The target is profilin from Brassica: MSWQSYVDDHLMCDVEGNHLTAAAILGQDGSVWAQSAAFPQLKTEEINGITKDFEEPGFLAPTGLFLGGAKYMVIQGEPGAVIRGKKGPGGVTIKKTTQALVIGIYEEPMTGGQCNLVVERLGDYLIESDL

The starting nanobody, numbered sequentially along its chain: QVQLQESGGGLVQAGGSLRLSCAASGIILSDYFVAWYRQTPGKQRERIAIIASEDFIRYVDSVKGRFTISRDDAKNTMYLQMNSLIPEDTAVYYCNLRGFRGGSIYDFWGRGTQVTVSS

Here is the predicted structure of the unmutated complex.
């Protein structure tokens, strides 16, 4: 099983008739383990902001979460574990695992809850395997 | 029908080496995370080594540098090379395949092979 198969089969999969717009699994250093075709290229400072917010919850709230230059308003996440962002009718869920970041980006008709479900269940699977 | 068959266990003196093998049938090894676990009496089964991808191999600290997990996809077999064995390595060793389908975790287990390290 490749990391690309996890993105394609378990992130970009059907969730109650809807699909993520883009998804990726990154190393916590920002290295791309796998990504969907539409996943934005992240800047170094964007990755650093994410990892710092996991270390110091609330770091991104005053300035926003940026992915490929797109700004998301930080909404209620899970400190040290999940960052969630909202941008118009879409948003993002970032799940920290032991070794990785699992990221899903959605737009309507997918809901934030459906995005959280698909991202966090894969993240929980990785954590259970110390990944 | 999925079967995992472990071999290579036995009795060895401290400082010695063993190579465990786990042959898989009814399943394609490369589709799964492959791992070795061990269990001592009265304790929970512990994952000691895992291959999640060709470039992602992890060990617990107690075996790092001494044990090497590998797989041979052509033979549909995984291995654990155990060097510099100590009595604390005495345990039943299990091979494991772990998959993820439909949001659920799937585990397949071998029957286990005893490793005993004498001082």
């Amino acid at each position: 099983m490749s990391w690309q198969s996890y993105v394609d089969d378990h992130l970009m999969c059907d969730v109650e008739g809807n699909h993520l717009t883009a998804a990726a699994i990154l190393g916590q250093d920002g290295s791309v383990w796998a990504q969907s075709a539409a996943f934005p290229q992240l800047k170094t400072e964007e990755i650093n902001g994410i990892t710092k917010d996991f270390e110091e919850p609330g770091f991104l709230a005053p300035t926003g979460l940026f992915l490929g230059g797109a700004k998301y308003m930080v909404i209620q996440g899970e400190p040290g574990a999940v960052i969630r962002g909202k941008k118009g009718p879409g948003g993002v869920t970032i799940k920290k695992t032991t070794q990785a970041l699992v990221i899903g980006i959605y737009e309507e008709p997918m809901t934030g809850g459906q995005c959280n479900l698909v991202v966090e269940r894969l993240g929980d699977y990785l954590i259970e395997s110390d990944l | 029908q999925v079967q995992l068959q472990e071999s290579g266990g036995g009795l060895v003196q401290a400082g010695g080496s063993l190579r465990l093998s786990c042959a898989a049938s009814g399943i394609i090894l490369s589709d799964y995370f492959v791992a070795w676990y061990r269990q001592t009496p009265g304790k929970q089964r512990e994952r000691i080594a895992i291959i999640a991808s060709e470039d992602f191999i992890r060990y617990v600290d107690s075996v790092k540098g001494r044990f090497t997990i590998s797989r041979d996809d052509a033979k549909n077999t995984m291995y654990l090379q155990m060097n510099s064995l100590i009595p604390e390595d005495t345990a039943v060793y299990y091979c494991n395949l772990r998959g993820f389908r439909g949001g659920s975790i799937y585990d397949f287990w071998g029957r286990g092979t005893q490793v005993t390290v004498s001082s």

All structures and effects on binding described here were computed, not measured.

## Round 1: I50→R and G103→R

The binder's I50 (CDR2) only grazed profilin's S129, and G103 (CDR3) grazed its R121. With arginine at both positions, the design ranked far worse than the starting template and had no reliable binding pose. Crowding is possible, as is repulsion between R103 and the target's R121.

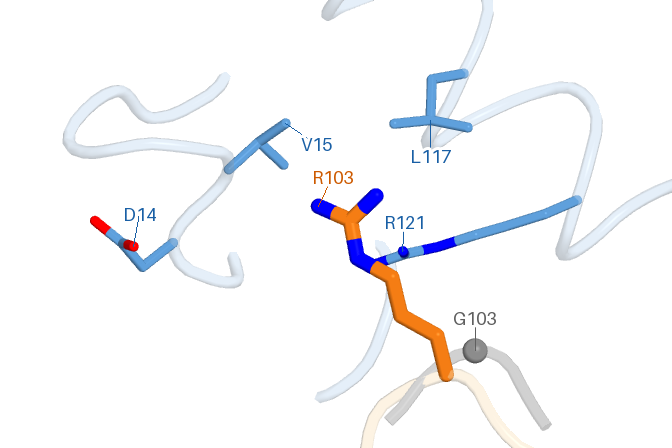
G103→R laid onto the earlier pose near target D14, V15, L117 and R121, with the old side chain gray, the new one orange and target residues blue. Throughout, dashed lines are the polar contacts of just the one model drawn; some don't hold up in repeat predictions, and the text doesn't count them.

## Round 2: S30→D and I105→L

S30 (CDR1) made a backbone-to-backbone hydrogen bond with profilin's M1, while I105 (CDR3) lay against its Y125 and E128. The pair was predicted to diminish binding, and the pose became uncertain. Leucine branches differently from isoleucine and may fit less well, but the added charge could equally be responsible.

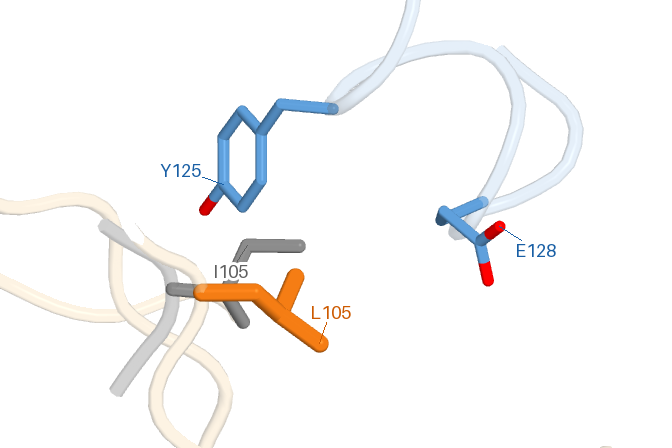
I105→L beside target Y125 and E128.

## Round 3: F33→Y and F100→L

F33 (CDR1) nestled among profilin's W3, Y6, Y125, L126, S129 and L131. F100 (CDR3) covered the target's H10, R121, L122 and Y125, with a backbone hydrogen bond to H10. Predicted binding was far worse, with no dependable pose. Tyrosine may bury a hydroxyl in a largely nonpolar pocket, and leucine cannot supply a ring's broad face.

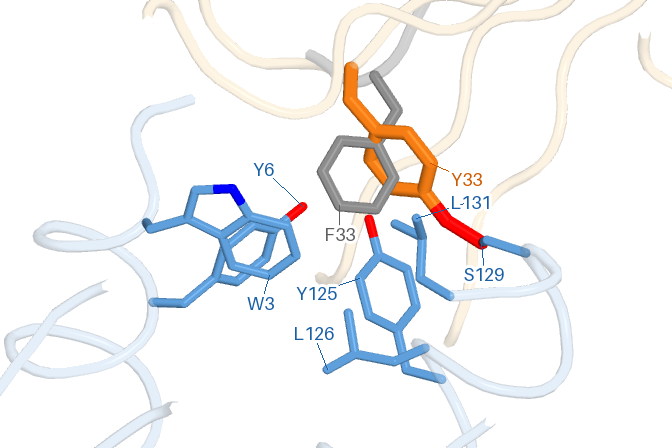
F33→Y among target W3, Y6, Y125, L126, S129 and L131.

## Round 4: R98→S

R98 (CDR3) rested on profilin's Y125 and hydrogen-bonded to it through the backbone. The serine variant ranked worse and could not be placed confidently. Since nothing else changed, the arginine side chain appears to matter, perhaps for its reach along the tyrosine ring.

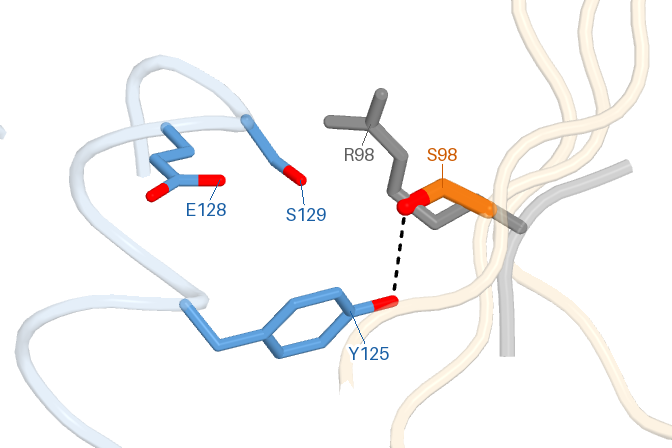
R98→S near target Y125, E128 and S129.

## Round 5: R58→K and R98→G

R58 (CDR2) brushed the target's Q99, and R98 lay on its Y125. This combination was predicted to bind far worse, and no clear pose emerged. Glycine removes the side chain and may loosen CDR3, although lysine's share of the loss is unknown.

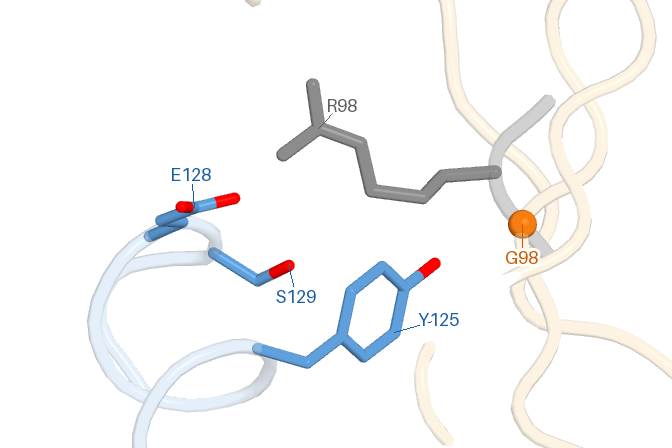
R98→G near target Y125, E128 and S129.

## Round 6: S30→I and R98→Q

These replacements changed the binder residues bonded to profilin's M1 and Y125, respectively. The design ranked below the template, without a trustworthy pose. Glutamine keeps some of arginine's length and polarity but lacks its charge, which may matter near the target's E128; I30 may also have contributed.

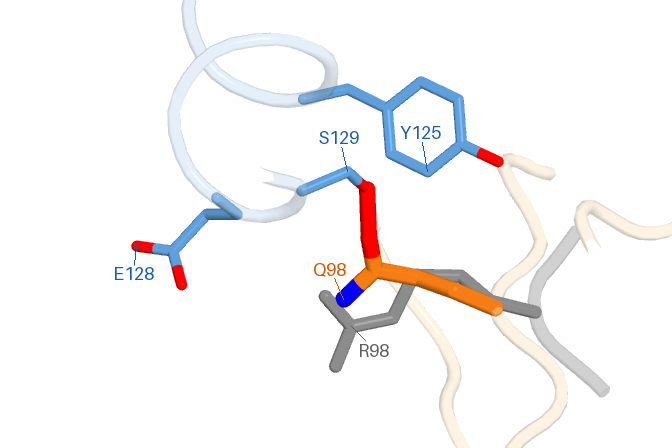
R98→Q near target Y125, E128 and S129.

## Round 7: S53→D and G103→F

S53 (CDR2) touched and hydrogen-bonded to profilin's W3, whereas G103 hardly reached its R121. Together the replacements were predicted to diminish binding. The pose was unresolved, but a carboxylate beside tryptophan or a bulky ring replacing a loop glycine could each be costly.

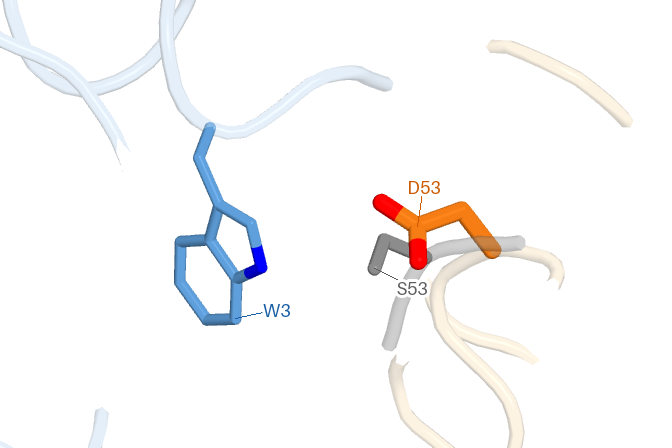
S53→D laid onto the earlier pose beside target W3.

## Round 8: D31→V and R98→L

D31 (CDR1) made glancing contact with the target's M1, and R98 leaned on its Y125. The variant ranked worse, and its placement was unreliable. Hydrophobic contact alone may not substitute for arginine, though valine's effect cannot be separated out.

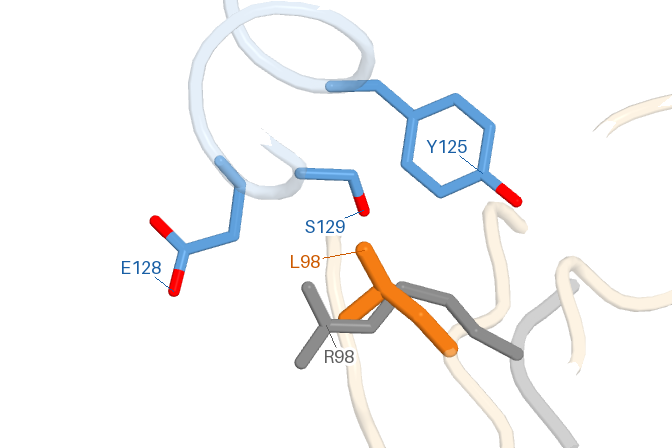
R98→L near target Y125, E128 and S129.

## Round 9: R98→F

Here an aromatic ring alone replaced the arginine lying on profilin's Y125. The design was predicted to bind far worse and had no convincing pose. Along with serine, this suggests that neither small size nor bulk serves here, and that the site prefers a long, flexible, positive side chain.

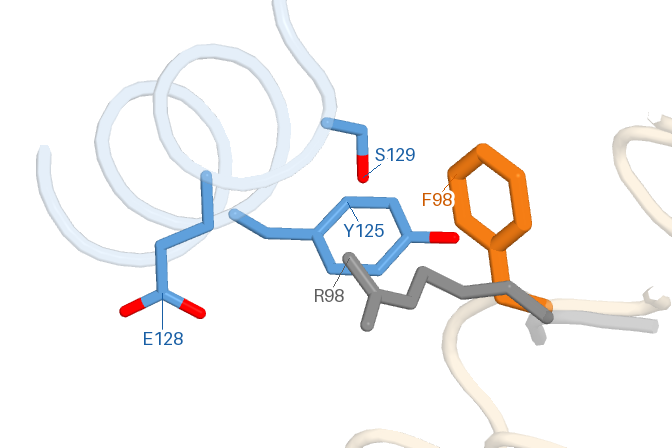
R98→F near target Y125, E128 and S129.

## Round 10: D31→E and G99→L

D31 skimmed profilin's M1, and G99 (CDR3) skimmed its Y125. The pair ranked worse, leaving the pose in doubt. Such light contacts do not explain the loss, though leucine might disturb the loop between the binder's R98 and F100.

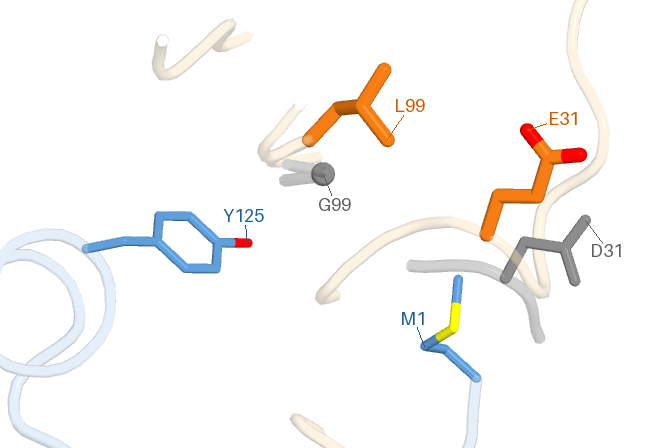
D31→E and G99→L near target M1 and Y125.

## Round 11: R101→Y

R101 (CDR3) had only marginal contact with the target's H10. Tyrosine left the ranking essentially unchanged and was not kept. It made no consistent contact with profilin, so this side chain probably contributes little.

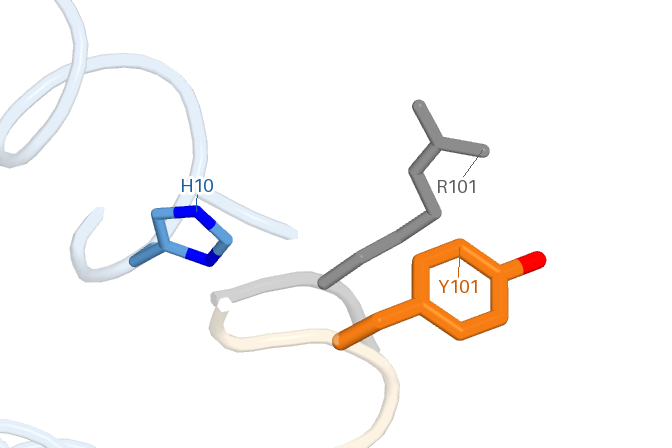
R101→Y near target H10.

## Round 12: E54→N

E54 (CDR2) had no persistent contact with profilin. Asparagine was predicted to boost binding, and this design became the template.

N54 settled against the target's S2 and W3, while the neighboring S53 gained contact with S2 and a hydrogen bond to the backbone of M1. The binder's R98 lost its backbone bond to Y125. A shorter, neutral side chain probably let CDR2 approach profilin's N-terminus more closely.

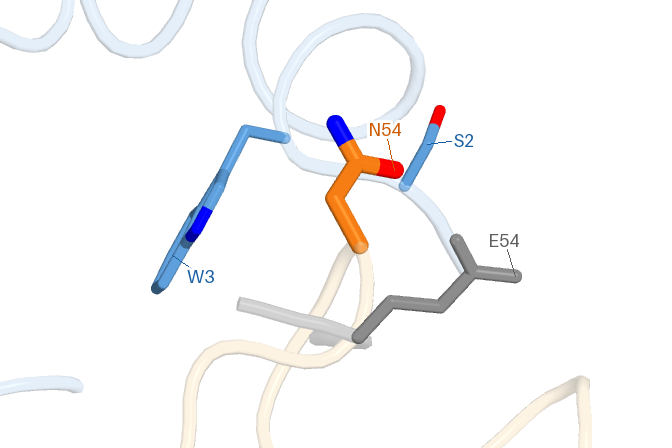
E54→N beside target S2 and W3.

## Round 13: S30→Q and R98→I

In the new template, S30 still bonded to profilin's M1. R98 lay on the target's Y125 and hydrogen-bonded to S129 and the backbone of E128. Replacing both ranked far worse and gave no reliable pose. Isoleucine's side chain cannot make those hydrogen bonds, a plausible cause, although Q30 was not tested alone.

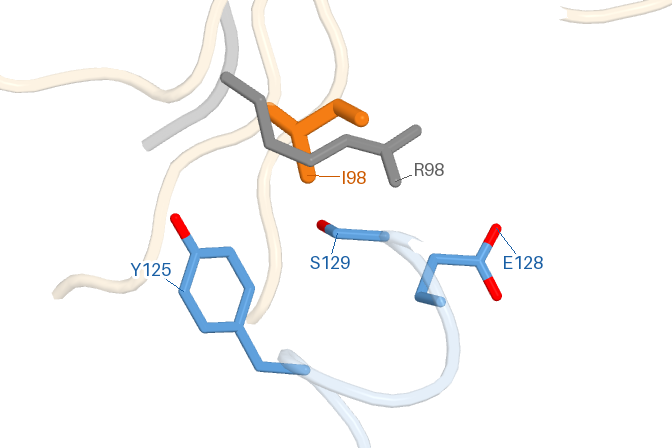
R98→I near target Y125, E128 and S129.

## Round 14: S30→H and S53→D

S30 held its backbone bond to profilin's M1. S53 sat against the target's S2 and W3, hydrogen-bonding with M1 and W3. The variant was predicted to bind worse.

H30 preserved the backbone bond, and R98 regained its bond to the target's Y125, but D53 only grazed M1, S2 and W3. That points toward aspartate as the problem, perhaps because its charge is costly to bury.

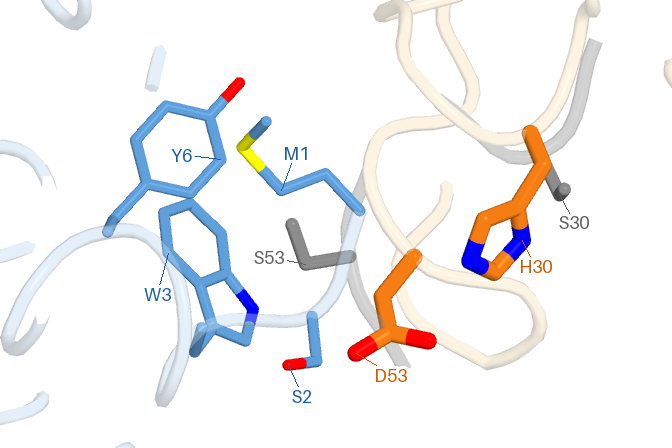
S53→D and S30→H near target M1, S2, W3 and Y6.

## Round 15: S53→F and F56→T

S53 adjoined profilin's M1, S2 and W3, while F56 (CDR2) rested on its W3, W33 and L131. This design ranked far better and took over as the template.

F53 spread across the target's M1, S2, W3 and Y6, keeping the backbone bond to W3. T56 just brushed W3 and L131, and the binder's R47 lost a hydrogen bond to the backbone of S129. The aromatic N-terminal patch probably rewarded a ring at 53, although shrinking residue 56 may also have helped.

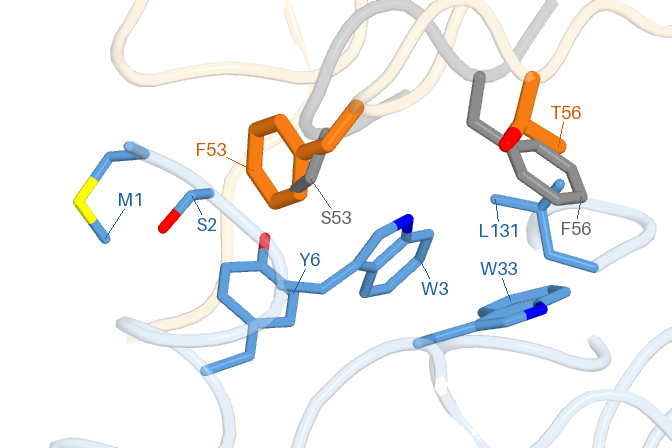
S53→F and F56→T among target M1, S2, W3, Y6, W33 and L131.

## Round 16: S30→L and G103→L

S30 had its backbone bond to the target's M1, and G103 lay at the edge of its R121. The two leucines were predicted to diminish binding sharply.

L30 lost that bond, while L103 pressed against R121. The binder's R98 traded a backbone bond to profilin's E128 for a salt bridge, and F100 reached its Y6. These gains evidently did not compensate, perhaps because the M1 bond or glycine's flexibility mattered more.

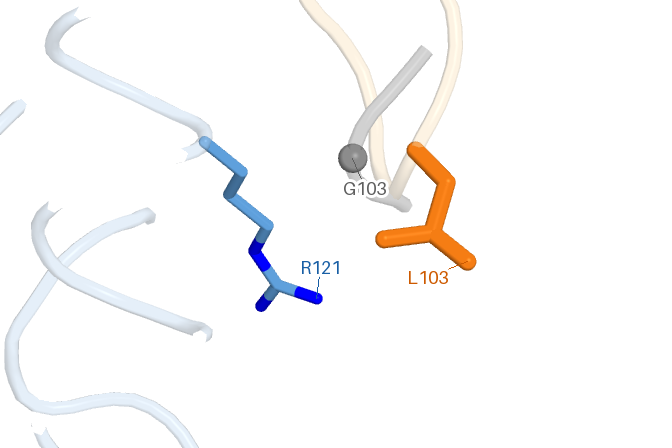
G103→L beside target R121.

## Round 17: A52→D and F53→Y

A52 (CDR2) was tucked against profilin's W3 and L131, and F53 covered its M1, S2, W3 and Y6. The variant fell far down the ranking and had no credible pose. Aspartate probably forces charge into a tight nonpolar space, though the tyrosine hydroxyl may also be unwelcome.

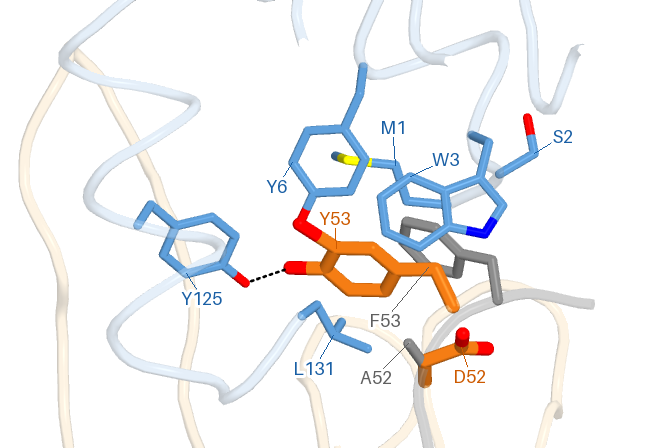
F53→Y and A52→D among target M1, S2, W3, Y6, Y125 and L131.

## Round 18: R58→N and G99→N

R58 now lay against profilin's Q99, while the binder's G99 grazed the target's Y125. The pair was predicted to bind better and was kept.

N58 contacted the target's D130 and hydrogen-bonded to its backbone, whereas N99 only skimmed Y6 and Y125. I50 gained packing on profilin's L131, and T56 on its W3 and W33, although R98 lost its bond to the backbone of E128. The shorter amide at 58 may have let CDR2 sit closer, but the replacements were not separated.

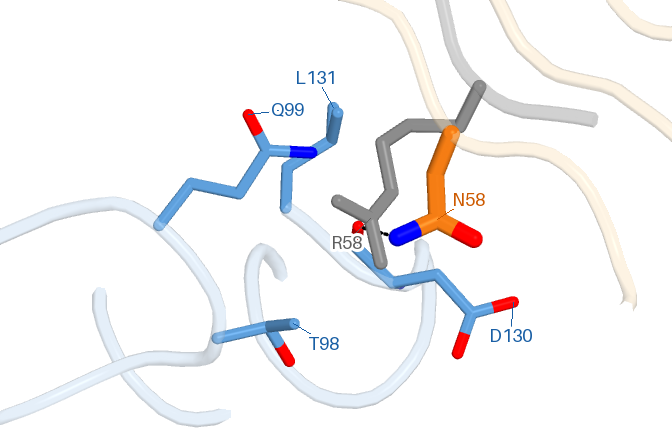
R58→N near target T98, Q99, D130 and L131.

## What the predictions favor

The best design carried E54→N, S53→F, F56→T, R58→N and G99→N. It ranked far better than the start and had a confidently predicted interface.

Its sequence: QVQLQESGGGLVQAGGSLRLSCAASGIILSDYFVAWYRQTPGKQRERIAIIAFNDTINYVDSVKGRFTISRDDAKNTMYLQMNSLIPEDTAVYYCNLRNFRGGSIYDFWGRGTQVTVSS

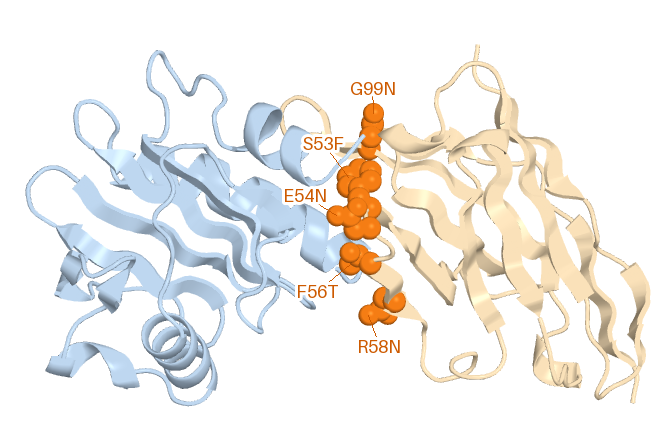
The final complex, with profilin pale blue, the binder pale orange and side chains differing from the start as orange spheres.

The predictions favor nonpolar coverage of profilin's N- and C-terminal helices. Phenylalanines at binder positions 33, 53 and 100 covered the surface around the target's W3, Y6 and Y125, while I50 and a small A52 met its L131. Position 98 favored arginine, which finally lay on the target's Y125, formed a salt bridge with E128 and hydrogen-bonded to S129.

Polar contacts secured the rim. Framework R47 paired with profilin's D130, N58 bonded to that residue's backbone, and S30 and D31 held its M1. Modest, neutral side chains suited binder positions 54, 56 and 58.

The predictions argue most clearly against replacing R98. Acidic residues at 52 or 53, bulk at 103, replacements of S30 and changes to the phenylalanines also look risky, though those warnings rest on paired replacements.